Scientist: The target is a type II toxin-antitoxin system RelE/ParE family toxin from Alphaproteobacteria.

Target sequence: MTKRYRTTREAENDIIRLYLEGYERFGPNQADVYAAGLIAAIEMLAEHPTMVRERRELKPPVRIHRYGSHVIVYMIEDQGIAILRVRYGRENWSGDPLGRRNT

Starting nanobody, numbered sequentially along its chain: QVQLVESVGGLVQPGDSLRLSCAASGPTTRILSRAWFRQVPGKEREFVSHIVFFGYTTYADSVEGRFTISRDSAKRTVYLQMNTLAPEDTAAYYCAAAIGGGLFSVAESAFDSWGQGTLVTVSS

In silico complex, binder last:
Amino acid sequence: MTKRYRTTREAENDIIRLYLEGYERFGPNQADVYAAGLIAAIEMLAEHPTMVRERRELKPPVRIHRYGSHVIVYMIEDQGIAILRVRYGRENWSGDPLGRRNT
Amino acid sequence: QVQLVESVGGLVQPGDSLRLSCAASGPTTRILSRAWFRQVPGKEREFVSHIVFFGYTTYADSVEGRFTISRDSAKRTVYLQMNTLAPEDTAAYYCAAAIGGGLFSVAESAFDSWGQGTLVTVSS
């Protein structure tokens, strides 16, 4: 009841990976701050889901919000938003926003 | 196998505070999150509080602002600080750990390991 978003398994794995990478590069304190800020950004998107336009040119059409070095890939659902992926911002995500072709 | 042991609960008066602890043993580096649940006799077990391995916390609406989940620096023990206790907080309290479930799920089914439960009674 308190959450208006869900995360896919893939998005959760993305968050774990970015945390571990941040831990290795910057240490646990900075990794914790970054992950908490990412969750706060997700909560803000859930509160205002249409503030970010749908990118209908992407396949599939999704909404993209930049947070730090990453982008949050999400879509709107009946009961909130679905966080589909959290991609590294320097990747070529615009051609494959869900990362399905680069397995 | 991860094993969880809760501290002894207690009998307290309305308005009192109580702190529960839950010590984990076994392959604890595999734990993705820890949670507290509670069960009033005759009712389903309900979510109380959750902490993800990087420190993000969530609370049930009924306890937010009164209860605080935390953990020690080694992340082996989680705590539930329960302030401003009321008779409706009377329940068996269980700690839980998720190893292979969803990172942010607070559903009972997401948790792989459970403590034996400890009774907290707040007199009416």

All structures and binding changes here are computed predictions, and none has been confirmed by measurement.

What does Phe53→Trp/Gly100→Phe do to the nanobody?

Colleague: Predicted binding is weaker. In the starting design, Phe53 in CDR2 rests against the target's Ile16 and Tyr19, while Gly100 in CDR3 makes a backbone hydrogen bond to target Arg9. The variant has no reliable placement. Either larger side chain might crowd the interface.

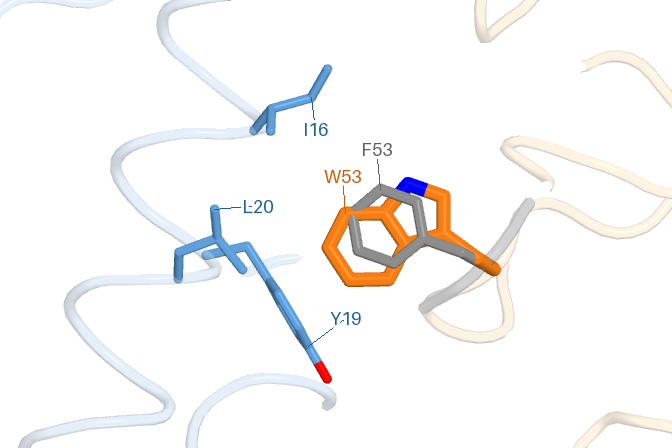
Phe53→Trp near target Ile16, Tyr19 and Leu20, with the old side chain gray, the new one orange and target residues blue. In every panel, a dashed line is a polar contact in that particular model; a bond that most other predictions lack is treated as absent in the text.

Scientist: And Phe53→Tyr alone?

Colleague: It comes out behind in the prediction, with an uncertain pose. Only a hydroxyl is added, so the greasy patch at target Ile16 and Tyr19 may suit a polar tip poorly.

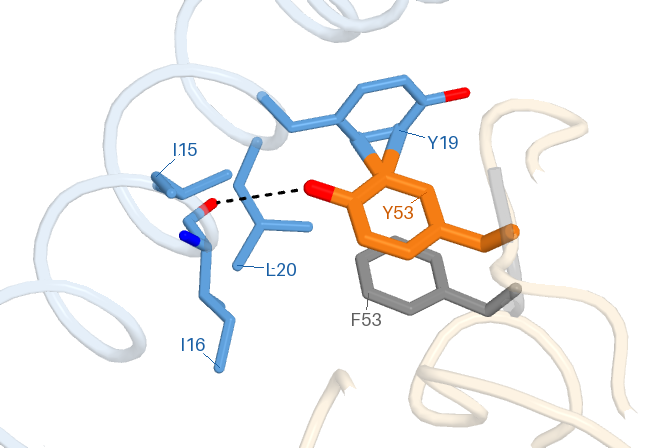
Phe53→Tyr beside target Ile15, Ile16, Tyr19 and Leu20.

Scientist: How about Phe54→Tyr/Leu103→Arg?

Colleague: Predicted affinity is lower. Phe54 in CDR2 lies against target Tyr19, Ala35 and Ile39. Leu103 in CDR3 contacts target Glu12 and Ile16, with a backbone hydrogen bond to Glu12. The new arrangement is unresolved, but both changes bring polar groups to largely hydrophobic surfaces, which could be costly.

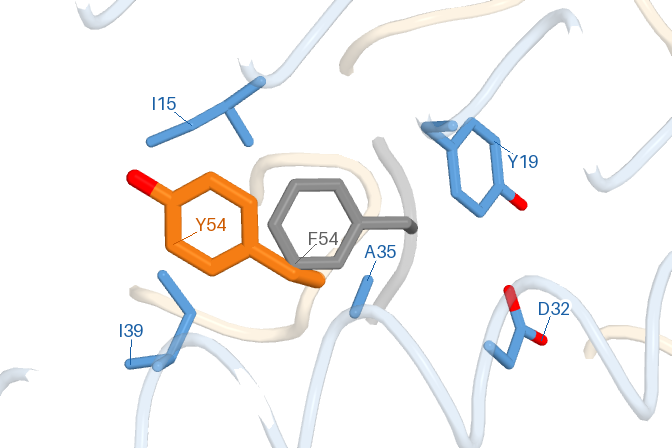
Phe54→Tyr among target Ile15, Tyr19, Asp32, Ala35 and Ile39.

Scientist: What happens with Thr58→Ile/Gly102→Phe?

Colleague: The modelled interaction gets weaker. Thr58 in CDR2 only grazes target Lys3, as Gly102 in CDR3 does target Glu12. No dependable pose emerges. These charged neighbours may offer little to added hydrophobic bulk.

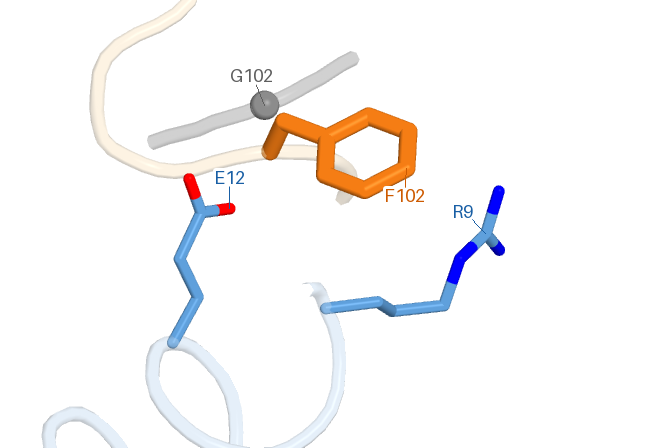
Gly102→Phe near target Arg9 and Glu12.

Scientist: And Phe54→Trp/Gly100→Ser?

Colleague: That pair is predicted to destabilize the complex, and its placement is unclear. Tryptophan may be too large for Phe54's site by target Ala35 and Ile39, or serine may disturb the backbone that bonds to target Arg9.

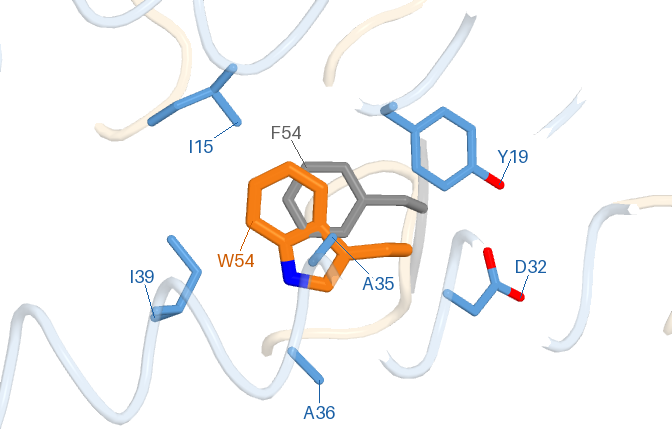
Phe54→Trp among target Ile15, Tyr19, Asp32, Ala35, Ala36 and Ile39.

Scientist: What about Phe54→Leu/Phe104→Met?

Colleague: Binding is predicted to be weaker. Phe104 in CDR3 sits against target Thr7, Glu12, Ile15 and Ile39, and its backbone hydrogen-bonds to target Lys3. Removing both rings may leave too little packing, though without a trustworthy pose that is a guess.

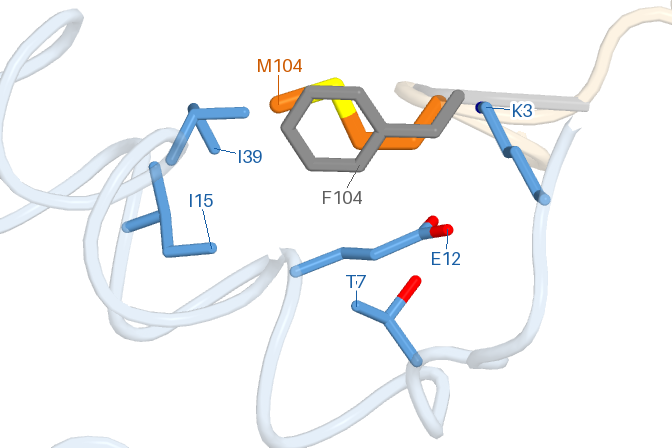
Phe104→Met laid onto the earlier design's pose, near target Lys3, Thr7, Glu12, Ile15 and Ile39.

Scientist: How does Val106→Leu fare?

Colleague: Predicted binding is stronger. Val106 in CDR3 makes no lasting contact, whereas leucine reaches target Lys3, probably using its extra length to meet the lysine's hydrocarbon stem. The binder's Phe54 also picks up target Ala36. This variant becomes the current lead.

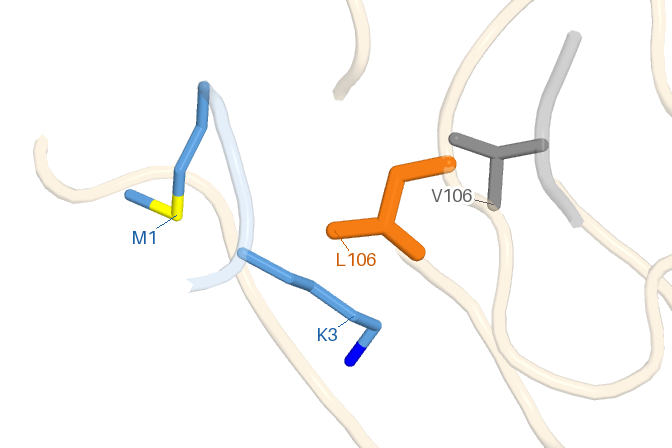
Val106→Leu beside target Met1 and Lys3.

Scientist: On that lead, what does Tyr56→Phe/Phe104→Tyr do?

Colleague: Predicted affinity is much lower. Tyr56 in CDR2 lies along target Ala36, Ile39 and Glu43, hydrogen-bonding to Glu43. Phe104 now contacts target Lys3, Tyr5, Thr7, Ile15 and Ile39. The variant cannot be placed reliably. It removes a hydroxyl that has a partner and adds one that may lack a partner, so either change could hurt.

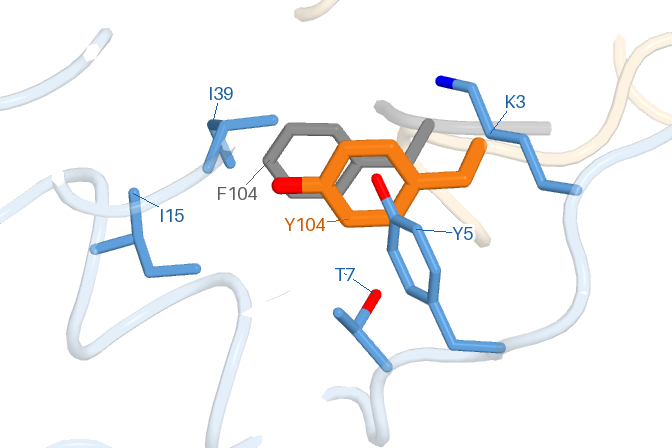
Phe104→Tyr among target Lys3, Tyr5, Thr7, Ile15 and Ile39.

Scientist: And Gly102→Arg/Phe104→Asn?

Colleague: It falls far behind in the prediction, with no settled pose. Arginine might in principle pair with target Glu12, but it adds bulk, and the small, polar asparagine probably cannot replace Phe104 against target Ile15 and Ile39.

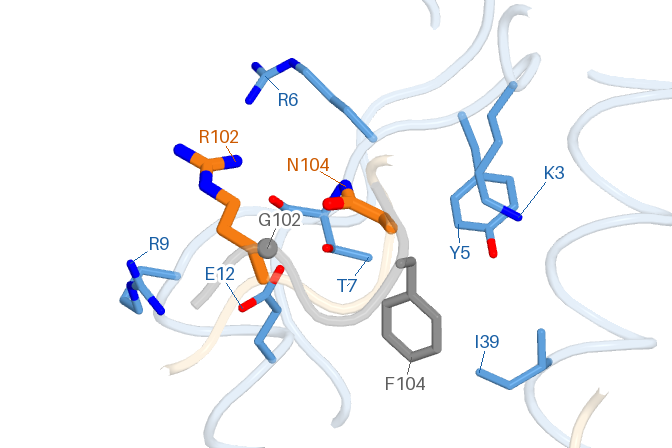
Gly102→Arg/Phe104→Asn laid onto the earlier design's pose, near target Lys3, Tyr5, Thr7, Arg9, Glu12 and Ile39.

Scientist: What about Gly101→Lys?

Colleague: The modelled interaction weakens. Gly101 in CDR3 brushes target Glu12, but lysine holds no contact there despite the opposite charge. Repulsion from nearby target Arg9 is one possible reason.

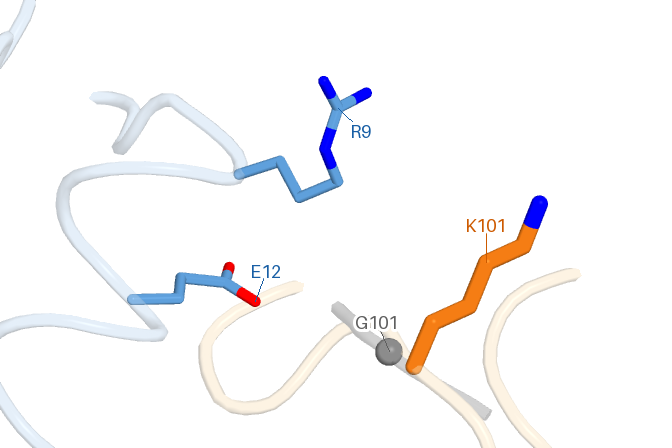
Gly101→Lys near target Arg9 and Glu12.

Scientist: How does Ile99→Thr/Leu103→Met do?

Colleague: It is predicted to stabilize the complex greatly and becomes the current lead. Position 99 in CDR3 has no persistent contact either way. In the previous lead, Leu103 meets just target Glu12. Methionine keeps that contact and its backbone hydrogen bond, and extends to Ile15 and Ile16. The binder also gains hydrogen bonds from Thr58 to target Lys3 and from Gly102's backbone to Glu12. A flexible chain plausibly fits this helix better, but Thr99 could help indirectly.

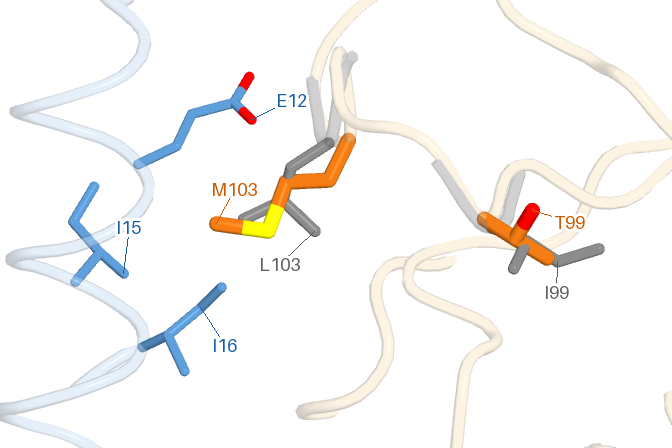
Ile99→Thr/Leu103→Met, with target Glu12, Ile15 and Ile16.

Scientist: What happens with Phe53→Ile/Met103→Leu?

Colleague: Predicted binding is much weaker. Ile53 keeps target Tyr19 but loses Ile16. Leu103 keeps Ile16 and the backbone bond but gives up packing against Glu12 and Ile15. Binder Thr58 loses its bond to Lys3, Tyr56 leaves Ala36, and Phe104 leaves Tyr5. New contacts through binder Phe54 and Asp61 apparently cannot compensate. This fits a preference for Met103 without isolating it.

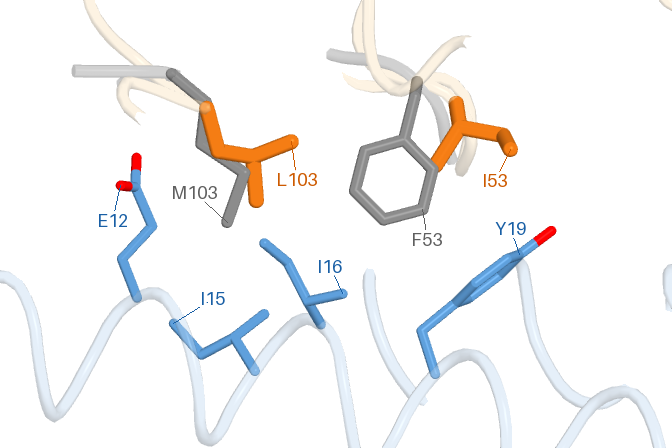
Phe53→Ile/Met103→Leu against target Glu12, Ile15, Ile16 and Tyr19.

Scientist: And Phe54→Leu/Met103→Asn?

Colleague: The modelled interaction gets far weaker, and the pose is uncertain. Phe54 spans target Tyr19, Ala35, Ala36 and Ile39, while Met103 covers Ile15 and Ile16. Both replacements offer less hydrophobic surface, which likely matters here.

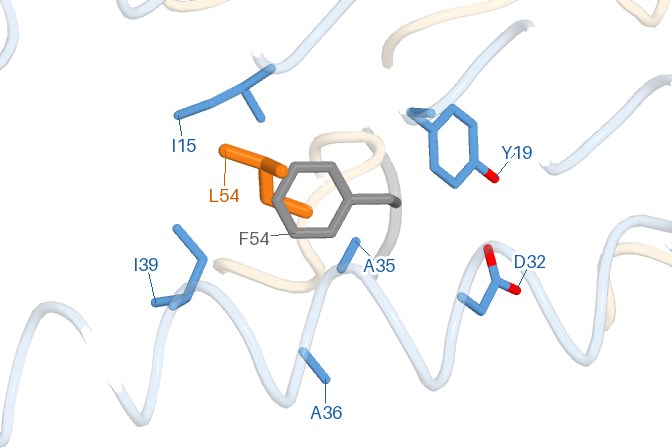
Phe54→Leu among target Ile15, Tyr19, Asp32, Ala35, Ala36 and Ile39.

Scientist: What does Gly101→Ala do?

Colleague: Predicted affinity is about the same. Alanine skims target Arg9 as well as Glu12, so a methyl group seems to fit without adding much. The current lead keeps glycine.

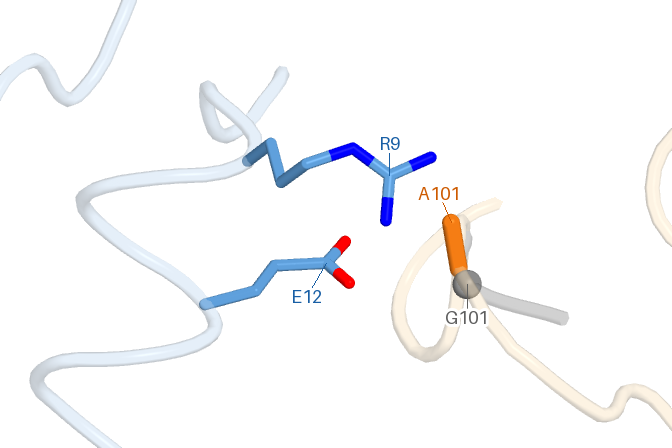
Gly101→Ala near target Arg9 and Glu12.

Scientist: And Gly101→Ala/Phe104→Glu?

Colleague: That comes out far behind in the prediction. Since Ala101 alone is neutral, Glu104 is the likely cause. The pose is unreliable, but an acid would replace a ring that touches target Ile15 and Ile39, close to the like-charged Glu12.

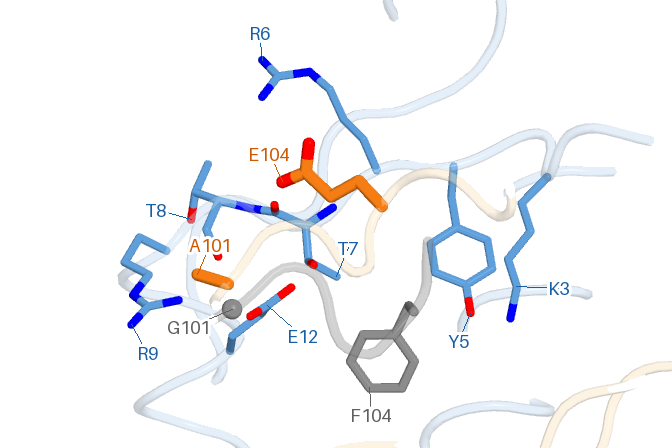
Gly101→Ala/Phe104→Glu laid onto the earlier design's pose, near target Lys3, Tyr5, Thr7, Arg9 and Glu12.

Scientist: How about Tyr56→Ser/Leu106→Gly?

Colleague: These are predicted to destabilize the complex severely. Serine hardly reaches target Ala36 and Ile39 and loses the hydrogen bond to Glu43. Glycine gives up Leu106's hold on target Met1 and Lys3, and the binder's framework residue Phe47 also loses Met1. Binder Leu32 and Asp61 gain contacts, but evidently too little to offset the trimmed side chains.

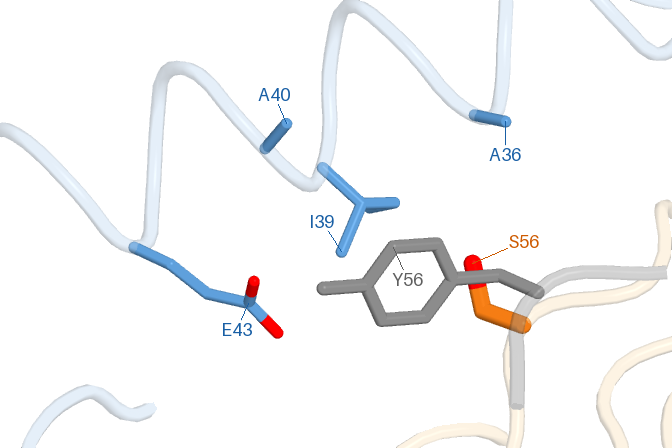
Tyr56→Ser beside target Ala36, Ile39, Ala40 and Glu43.

Scientist: What about Thr28→Asn/Phe104→Leu?

Colleague: Predicted affinity is higher, making this the current lead. Position 28 in CDR1 has no regular target contact before or after. Leu104 keeps target Tyr5 and Ile39, drops Thr7, Glu12 and Ile15, and regains the backbone hydrogen bond to Lys3. Binder Phe54 adds Asp32 and Tyr56 adds Ala40, while Phe53 loses Ile16. A compact hydrophobic side chain may let the loops settle better, though the credit cannot be split between the changes.

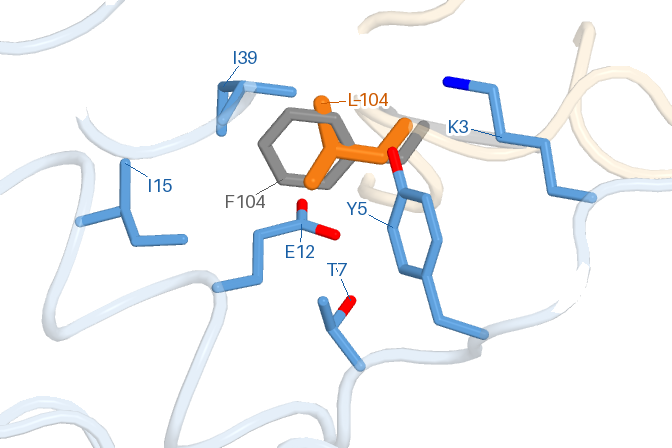
Phe104→Leu among target Lys3, Tyr5, Thr7, Glu12, Ile15 and Ile39.

Scientist: And Arg30→Leu/Tyr59→Val?

Colleague: Predicted binding is essentially unchanged, so neither is kept. Position 30 in CDR1 loses a faint contact with target Leu20, and position 59 in CDR2 still only grazes target Met1. Both seem peripheral. Binder Leu32 gains Ile16 and Thr58 gains Met1, with no evident benefit.

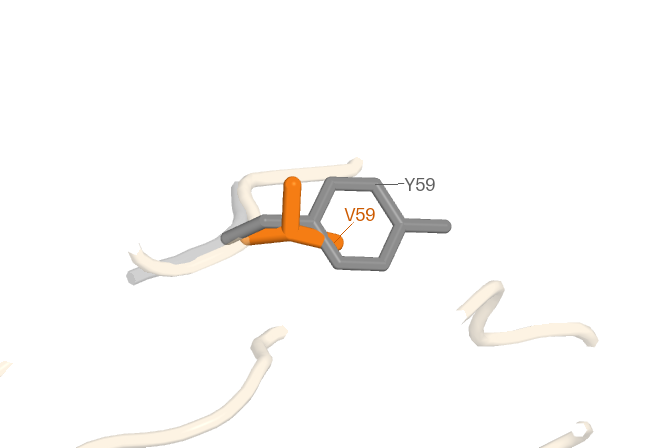
Tyr59→Val, with no target residue close enough to be drawn.

Scientist: What does Leu106→Asn do?

Colleague: The modelled interaction gets much weaker. Leucine nestles against target Met1 and Lys3, whereas asparagine just brushes Met1, and binder Tyr56 loses Ala40. As the two side chains are similar in size, hydrophobic character appears to matter here as well as reach.

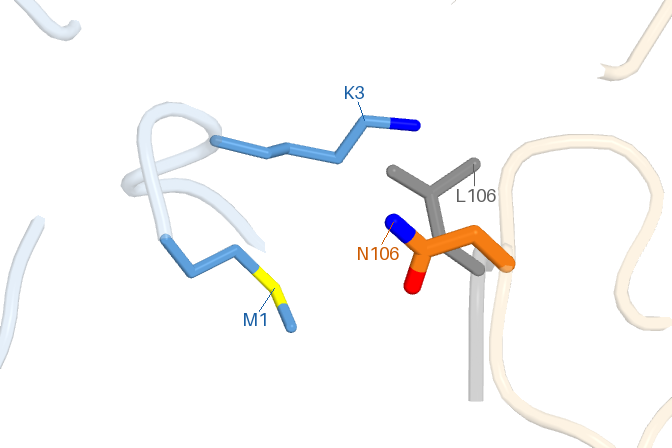
Leu106→Asn beside target Met1 and Lys3.

Scientist: Which design is best overall?

Colleague: The one carrying Thr28→Asn/Ile99→Thr/Leu103→Met/Phe104→Leu/Val106→Leu. Its predicted binding is far stronger than the starting design's, and its interface is modelled with confidence.

Final sequence: QVQLVESVGGLVQPGDSLRLSCAASGPNTRILSRAWFRQVPGKEREFVSHIVFFGYTTYADSVEGRFTISRDSAKRTVYLQMNTLAPEDTAAYYCAAATGGGMLSLAESAFDSWGQGTLVTVSS

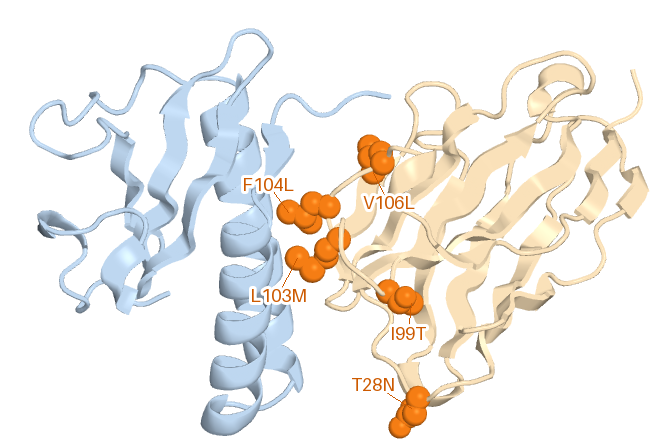
The final complex, with the target pale blue, the binder pale orange and side chains that differ from the start as orange spheres.

Scientist: So what does this target want from a binder?

Colleague: The predictions favor hydrophobic coverage of its helices and N-terminal segment, supported by polar contacts.

In CDR2, they favor Phe53 against target Tyr19, and Phe54 among target Ile15, Tyr19, Asp32, Ala35, Ala36 and Ile39. Tyr56 supplies both a ring along target Ala36, Ile39 and Ala40 and a hydrogen bond to Glu43.

In CDR3, they favor flexible Met103 across target Glu12, Ile15 and Ile16, compact Leu104 against Tyr5 and Ile39, and Leu106 against Met1 and Lys3. Backbone hydrogen bonds run from binder Gly102 and Met103 to Glu12, and from Leu104 to Lys3. In the framework, Phe47 meets target Met1 and Arg71 forms a salt bridge with target Asp32.

The predictions argue against polar or charged side chains at binder positions 53, 103, 104 and 106, shrinking Phe54 or Tyr56, and bulky replacements for the glycines at 100 to 102. Many of those changes come in pairs, so the firmest warnings are against Tyr53, Lys101, Glu104 and Asn106.